The starting design is an antibody Fv modelled against a phosphotyrosine protein phosphatase I domain-containing protein from Micromonosporaceae.

Target: MSTDIPALLAATTAKLTAQFDGAHPHDTVARLVSDSYVALHRTAFADPRLPKLAERFATDRLTALAPADSTPSVLFICIHNAGRSQMGAALMRHHAQGAVQVHSAGSQPAATVSKSAAAVLADLGLTLDDAYSKPITAEILAAVDVVVIAGGSEAVPRLPGPRYEIWDLPHPPGNDLDGLRAIRDDIDTRVQALCAELNG

Starting design: VH: EVQLVESGGGLVQPKGSLKLSCATSGFTFSDYFMHWVRQAPGKDLEWVARIFAEADDYATYYAASVKDRITISRDDSQSMLYLEMNSLRSEDTAMYYCVRETQYFYGYTLDFWGQGTTLTVSS VL: EIQMTQTTSSLSASLGDRVTISCRASQDIFYAVNWYQQQPDGAVKLLIYYASNLQSGVPSRFSGSGSGTDYSLTITNLEQEDIATYFCQQDSGISMTFGGGTKLEIK

The two are predicted to dock like this:
């Protein structure tokens, strides 16, 4: 049975319109669902998770437009959203234990997250199994309290509202796991400090 | 200023080989996905190949019309893009453009194009 | 792969006119269409991305619209520098395809 993508996106639109119970017009939800699908499909076109990831991405964007509470929020950005920003996001989720809303994005998203980044996080008992690479969006960028730029600063739009921090981190080497562990440890130290700041 | 400068075009015989080069400057080349696009005389623009960045192990994708005869590659240390073409045919005669792909909030596009270099395959 | 069709291969208009160039995709592409201008000397530049967003530095007399399989580029107040060939292009997946182009000529 072939997948009818327009029908699937229409069903997702109806689901999310109901889930946000009047916070967003149907046409706004439809546009964000469609945009989220196309954005992910462009690089991860063969990923069987695409409809589910598009729903997750659209949900995050709709949440950013109508936040439910004042929970502090952070967006981690690198160029490809495959390594440094994924490690930052995973480490913040670990230390914050739900006290900080965590996002990640890339200025040129990769098709997949870094296996090397996942490997060095596994040393700490953390995983990237549910992670995916995604582009920067205006909804999330405008809504977060802090934007952490771990690479590609020149390609990141600057909006009023969030505080921007540039973390001067090297580009992760592909096959140098010890160098990548050093970068992970640097990120972990900075994440702990930021998490303490946001919760204090 | 973003610059993309193609070279290496010329006249080749059928079944011959040629390697096109594109020298890039004015942006951090290693961050960007890159393309080759061609146009035969009097014909449509035709996408030829795309190469991803290091994060995807430099994965490559090709149009069906050129698969198995053409190789896109890049050298991030020299900011160079390449297109190696083998078993050339008369229908490969075209202007070849080096093209940068970038991301905007609601889409991706081929935002900078080189001037092109001409390949002619003669009898 | 997704085919893009521009059924009008050439179009004649007068300075100051409004012209519309159409493009049809072989399947729904969810606004993932870009429009390019190719000058007579071969130079190519981006005009419109994601169906309706104007590229920086492009005059506001250019606009894009459409949905589903049917998209169009509109040029108002046609000027001499607008003499060019216009291509649509889909980028909703890994491969890209261009339309056949529409050559705009001045009467």
């Amino acid at each position: 049975m072939s997948t009818d993508i327009p029908a699937l996106l229409a069903a997702t639109t109806a689901k999310l319109t109901a889930q946000f119970d009047g916070a967003h017009p149907h046409d706004t939800v439809a546009r964000l669902v469609s945009d989220s699908y196309v954005a992910l499909h462009r690089t991860a076109f063969a990923d069987p998770r695409l409809p589910k990831l598009a729903e997750r991405f659209a949900t995050d964007r709709l949440t950013a437009l109508a936040p439910a509470d004042s929970t502090p929020s952070v967006l981690f950005i690198c160029i490809h959203n495959a390594g440094r920003s994924q490690m930052g996001a995973a480490l913040m989720r670990h230390h914050a234990q739900g006290a900080v809303q965590v996002h990640s994005a890339g200025s040129q998203p990769a098709a997949t997250v870094s296996k090397s980044a996942a490997a060095v996080l596994a040393d700490l008992g953390l995983t990237l199994d549910d992670a995916y690479s995604k582009p920067i969006t205006a909804e999330i960028l405008a809504a977060v309290d802090v934007v952490v730029i771990a690479g590609g600063s020149e390609a990141v739009p600057r909006l009023p509202g969030p505080r921007y921090e540039i973390w001067d981190l090297p580009h992760p080497p592909g096959n140098d796991l010890d160098g990548l562990r050093a970068i992970r440890d640097d990120i972990d130290t900075r994440v702990q400090a930021l998490c303490a700041e946001l919760n204090g | 200023e973003v610059q993309l400068v193609e070279s290496g075009g010329g006249l080749v015989q059928p079944k011959g080989s040629l390697k096109l080069s594109c020298a890039t400057s004015g942006f951090t080349f290693s961050d960007y996905f890159m393309h080759w696009v061609r146009q035969a005389p009097g014909k449509d623009l035709e996408w030829v190949a795309r190469i991803f960045a290091e994060a995807d192990d430099y994965a490559t994708y090709y149009a069906a019309s050129v698969k198995d005869r053409i190789t896109i590659s890049r050298d991030d240390s020299q900011s160079m893009l390449y297109l190696e073409m083998n078993s050339l045919r008369s229908e490969d005669t075209a202007m070849y453009y080096c093209v940068r792909e970038t991301q905007y909030f609601y889409g991706y596009t081929l935002d900078f194009w080189g001037q092109g270099t001409t390949l002619t395959v003669s009898s | 792969e997704i085919q893009m069709t521009q059924t009008t291969s050439s179009l004649s208009a007068s300075l100051g006119d409004r012209v519309t160039i159409s493009c049809r995709a072989s399947q729904d592409i969810f606004y993932a269409v870009n429009w390019y201008q190719q000058q007579p000397d071969g130079a190519v530049k981006l005009l419109i991305y994601y169906a309706s967003n104007l590229q920086s530095g492009v005059p506001s007399r250019f606009s894009g619209s459409g949905s589903g399989t049917d998209y169009s580029l509109t040029i108002t107040n046609l000027e001499q520098e607008d003499i060019a060939t216009y291509f649509c292009q889909q980028d909703s997946g890994i491969s890209m395809t261009f339309g056949g182009g529409t050559k705009l000529e001045i009467k």

Binder residues are labelled HC (heavy chain) or LC (light chain) and numbered sequentially along each chain; unlabelled residues belong to the target. The HC loops lie across target loops bearing His80, Gln108 and Ile136. The LC meets the helices carrying Leu9 and Val38, and both chains converge on Arg42.

All structures here, and all gains, losses and ties, come from computation rather than measurement. Each trial is compared with the baseline, the best design so far.

## Trial 1: HC 31

Q: What does glycine in place of HC Asp31 do?

A: It ranks far lower. In CDR-H1, the aspartate rests against Ile79 while its backbone hydrogen-bonds to His80. With glycine, no reliable pose emerges, perhaps because the loop loses packing and gains flexibility.

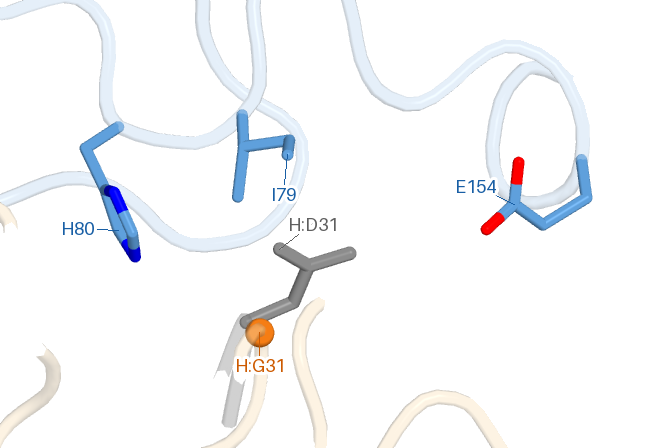
Glycine in place of HC Asp31, overlaid on the baseline pose near Ile79, His80 and Glu154, with the old side chain gray, the new orange and target residues blue. Here and below, any dashes link polar atoms that lie close in one sampled model; some don't hold up in repeat predictions, and the text doesn't count them.

## Trial 2: LC 91

Q: How does leucine in place of LC Asp91 fare?

A: It is predicted to weaken binding greatly. This CDR-L3 aspartate forms a salt bridge with Arg42, and the variant cannot be placed with confidence. Leucine is similar in size but uncharged, suggesting that the charge matters.

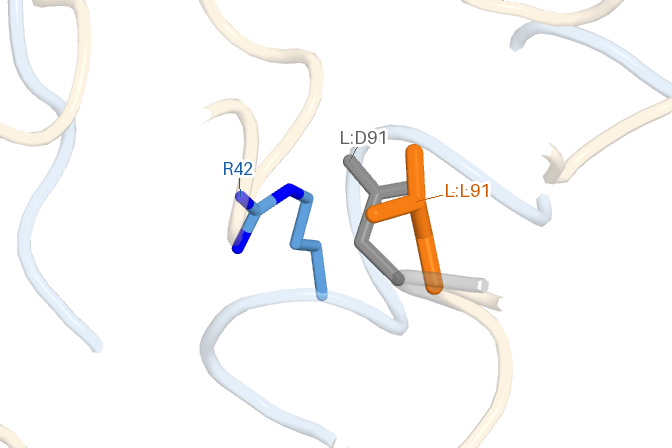
Leucine in place of LC Asp91, overlaid on the baseline pose beside Arg42.

## Trial 3: HC 31 and 33

Q: What about asparagine in place of HC Asp31, with histidine in place of HC Phe33?

A: The pair ranks far lower. The original residues touch Ile79, His80 and Gln108; the variant's pose is uncertain. Either the lost charge or the more polar ring could be responsible.

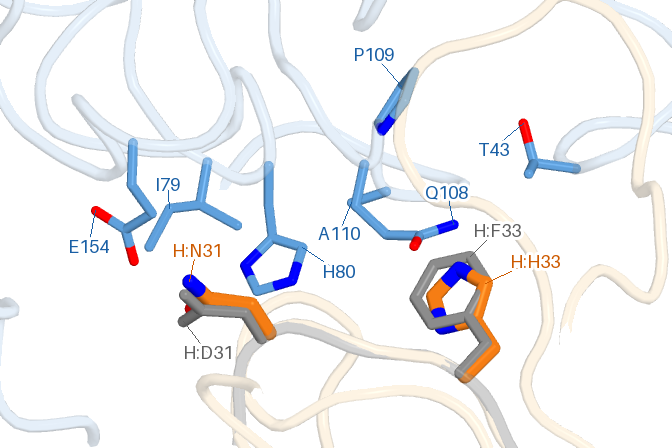
Asparagine in place of HC Asp31 and histidine in place of HC Phe33, overlaid on the baseline pose near Ile79, His80 and Gln108.

## Trial 4: LC 96

Q: What follows from aspartate in place of LC Met96?

A: The design ranks higher and becomes the baseline. Neither side chain steadily touches the target from this CDR-L3 position. Elsewhere, HC Gln103 gains a backbone hydrogen bond to Gln108, and LC Phe30 reaches Ser34. Negative charge near Arg42 may help, though no direct contact shows it here.

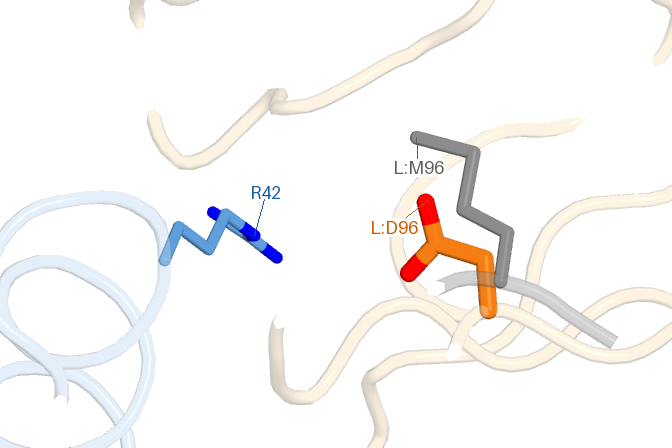
Aspartate in place of LC Met96, shown with Arg42.

## Trial 5: LC 31

Q: What is the effect of glycine in place of LC Tyr31?

A: The ranking holds about level, and the baseline stays. CDR-L1 loses the tyrosine's contact with Arg31, while HC Tyr104 picks up Ala155. The ring may be dispensable, or the new contact may compensate.

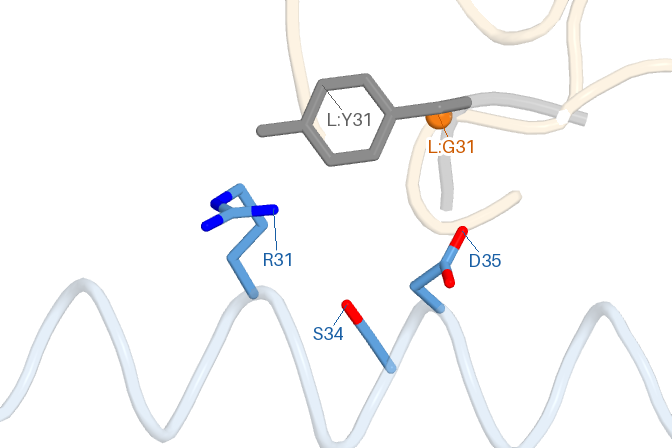
Glycine in place of LC Tyr31, near Arg31, Ser34 and Asp35.

## Trial 6: HC 33

Q: What happens with proline in place of HC Phe33?

A: A large weakening of binding is predicted. The phenylalanine only brushes Thr43, His80 and Gln108 through Ala110, yet no dependable pose survives its replacement. It may support the surrounding loops, or proline may distort the backbone.

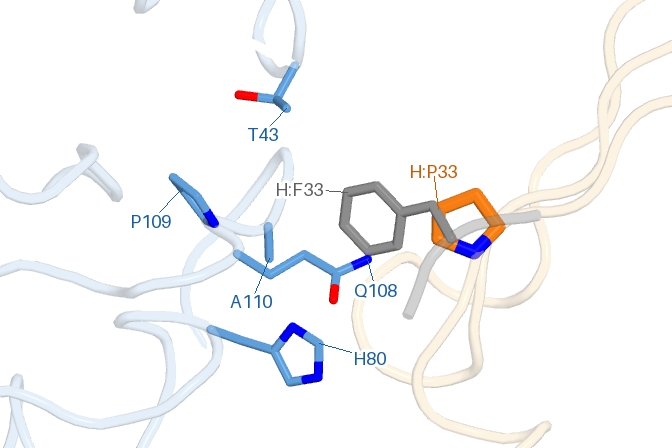
Proline in place of HC Phe33, near Thr43, His80 and Gln108.

## Trial 7: HC 33 and LC 30

Q: How do tyrosine in place of HC Phe33 and tryptophan in place of LC Phe30 fare together?

A: They rank far lower, with no convincing pose. HC Phe33 touches the target lightly, whereas LC Phe30 nestles among Ile5, Pro6, Leu9, Ser34 and Val38. Both replacements add bulk and a polar group, and either might fit poorly.

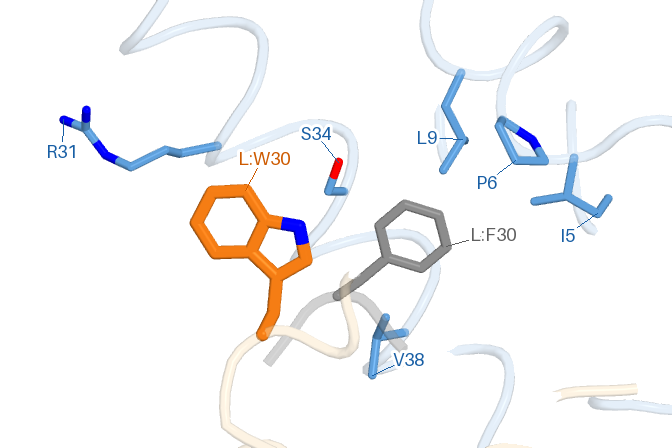
Tryptophan in place of LC Phe30, near Ile5, Pro6, Leu9 and Val38.

## Trial 8: HC 108

Q: What does proline in place of HC Tyr108 do?

A: It is predicted to weaken binding sharply. This CDR-H3 tyrosine lies against Arg42, and aromatic rings make good partners for arginine. Proline removes that surface and constrains the backbone, either of which could explain why the variant has no reliable pose.

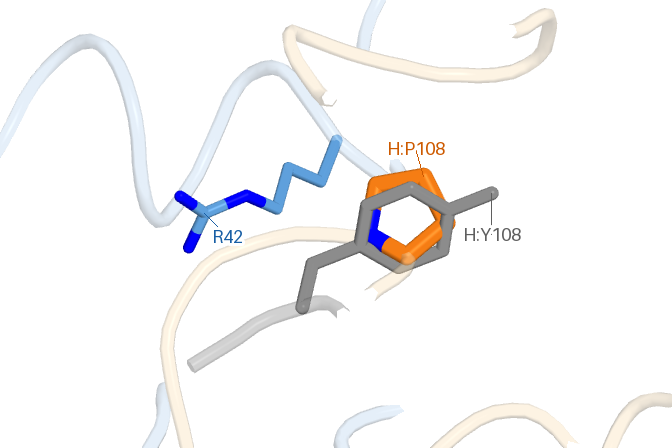
Proline in place of HC Tyr108, overlaid on the baseline pose beside Arg42.

## Trial 9: HC 52

Q: What comes of methionine in place of HC Phe52?

A: The design ranks far lower. Methionine still touches Thr43, and HC Tyr108 gains Pro109. However, HC Asp56 loses its contacts with Ala111 and Thr112, and HC Asp31 its hydrogen bond to His80. The rigid ring may help seat CDR-H2.

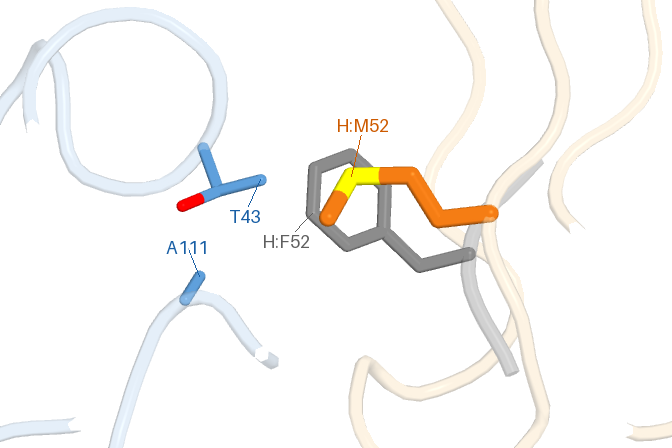
Methionine in place of HC Phe52, near Thr43 and Ala111.

## Trial 10: LC 93

Q: How does alanine in place of LC Gly93 compare?

A: It ranks lower. Glycine grazes His41, and alanine grazes both His41 and Arg42, which does little to explain the drop. CDR-L3 may need a backbone shape that glycine adopts more easily.

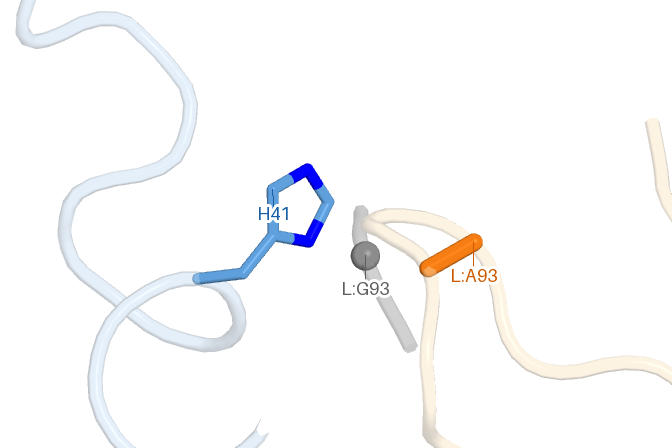
Alanine in place of LC Gly93, beside His41.

## Trial 11: HC 52 and LC 30

Q: What about arginine in place of HC Phe52, with leucine in place of LC Phe30?

A: Together they are predicted to weaken binding. Arginine keeps Thr43 and adds a hydrogen bond to the Arg42 backbone. The smaller leucine retains Leu9 and Val38 but loses Ile5, Pro6 and Ser34. Hydrogen bonds to Asp35, Gln108 and Thr112 also disappear. Thinner hydrophobic packing may contribute, but neither change is tested alone.

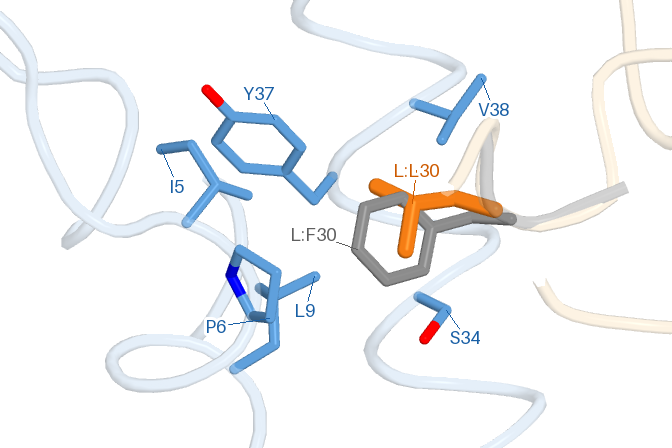
Leucine in place of LC Phe30, near Ile5, Pro6, Leu9 and Val38.

## Trial 12: LC 92

Q: What happens with phenylalanine in place of LC Ser92?

A: It is predicted to strengthen binding and joins LC Asp96 in the baseline. The backbone hydrogen bond to His41 survives, while the new ring settles against Tyr37 and Val38. HC Tyr106 also reaches Asp35. The ring probably covers hydrophobic helix surface that serine leaves open.

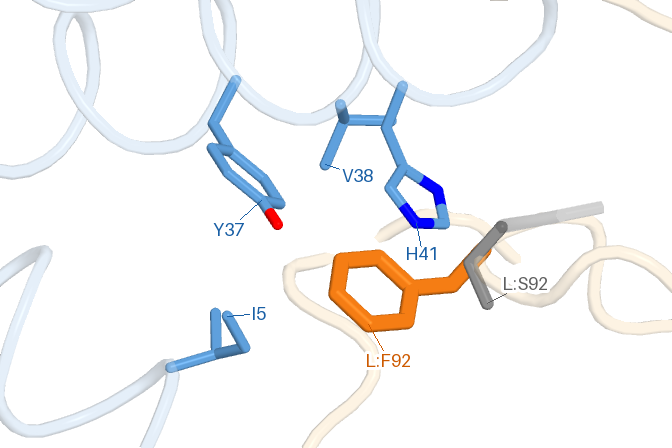
Phenylalanine in place of LC Ser92, near Tyr37, Val38 and His41.

## Trial 13: HC 55

Q: What is the effect of proline in place of HC Ala55?

A: Predicted binding is essentially unchanged, so alanine stays. Both residues rest on His80, although the variant loses CDR-H3 contacts with Gln108 and Pro109. This spot in CDR-H2 seems to accept either compact side chain.

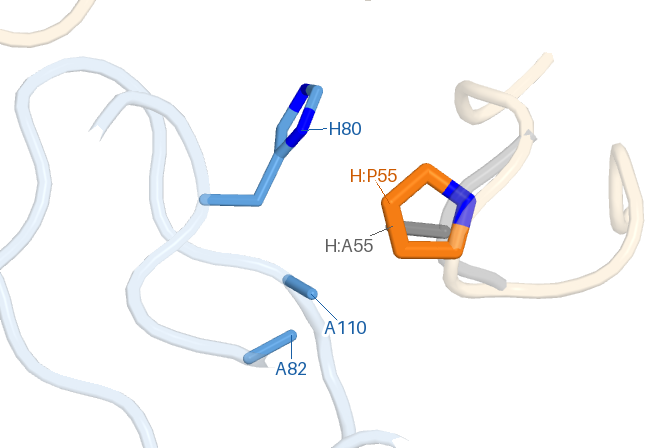
Proline in place of HC Ala55, near His80, Ala82 and Ala110.

## Trial 14: HC 33 and 53

Q: What follows from tryptophan in place of HC Phe33, with threonine in place of HC Ala53?

A: The pair ranks lower. Tryptophan adds Arg42 to the existing Thr43 contact, and threonine presses on His80, which alanine only skims. Other contacts shift: HC Glu101 gains a backbone hydrogen bond to Gln108, while HC Asp31 and HC Arg50 lose their bonds to His80 and Arg42. The larger ring may displace its neighbours.

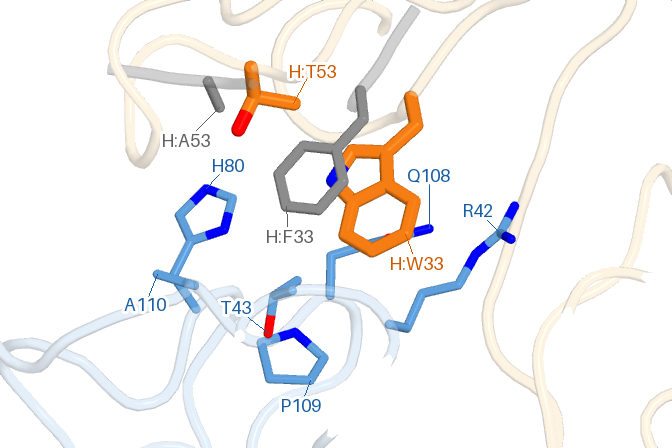
Tryptophan in place of HC Phe33 and threonine in place of HC Ala53, near Arg42, Thr43 and His80.

## Trial 15: HC 53 and 103

Q: What follows from threonine in place of HC Ala53, with tryptophan in place of HC Gln103?

A: This combination ranks higher, and both changes are kept. Threonine again meets His80. In CDR-H3, tryptophan gives up glutamine's contacts with Gln108 and Pro109, keeps Pro135, reaches Ala39 and hydrogen-bonds to the Ile136 backbone. LC Phe92 also gains Ile5.

Hydrogen bonds to His80, Arg42 and Thr112 are lost, so similar losses probably do not fully explain earlier drops. Tryptophan's broad ring and hydrogen-bond donor seem suited to this site, but the credit belongs to the pair.

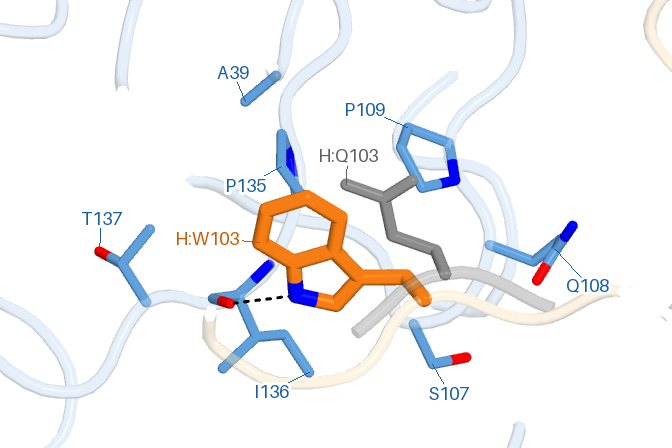
Tryptophan in place of HC Gln103, near Ala39, Pro135 and Ile136.

## What the target wants

The best design overall carries HC Thr53, HC Trp103, LC Phe92 and LC Asp96. It ranks far higher than the start and has a confidently predicted interface.

Final design: VH: EVQLVESGGGLVQPKGSLKLSCATSGFTFSDYFMHWVRQAPGKDLEWVARIFTEADDYATYYAASVKDRITISRDDSQSMLYLEMNSLRSEDTAMYYCVRETWYFYGYTLDFWGQGTTLTVSS VL: EIQMTQTTSSLSASLGDRVTISCRASQDIFYAVNWYQQQPDGAVKLLIYYASNLQSGVPSRFSGSGSGTDYSLTITNLEQEDIATYFCQQDFGISDTFGGGTKLEIK

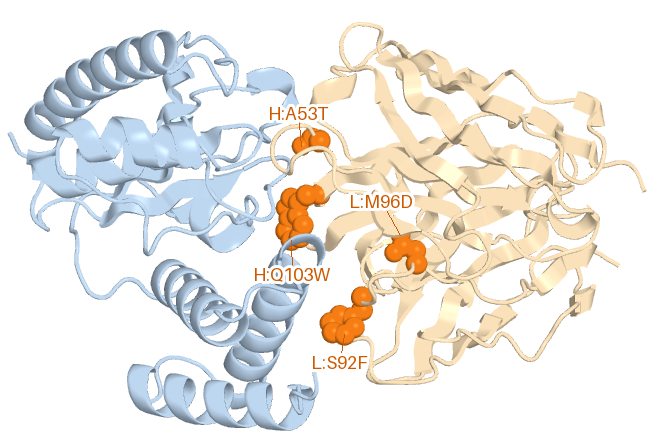
The final complex, with the target pale blue, the binder pale orange and side chains differing from the start as orange spheres.

The predictions favor acidic and aromatic residues around Arg42. In the final model, HC Glu101 and LC Asp96 form salt bridges with it, LC Asp91 holds it through a backbone hydrogen bond, and HC Tyr108 lies alongside.

They also favor rings on hydrophobic patches: LC Phe30 and LC Phe92 on the helices around Ile5 and Val38, and HC Trp103 by Pro135, paired with HC Thr53 on His80. HC Phe105 covers Ile136, Leu141 and Pro157, though it is never varied.

HC Asp31, HC Phe33, HC Phe52 and LC Gly93 appear best left alone, since every variant altering them ranks lower, albeit sometimes with a second change. The predictions also argue against leucine at LC 91 and proline at HC 108, whereas LC 31 and HC 55 tolerate the changes tried.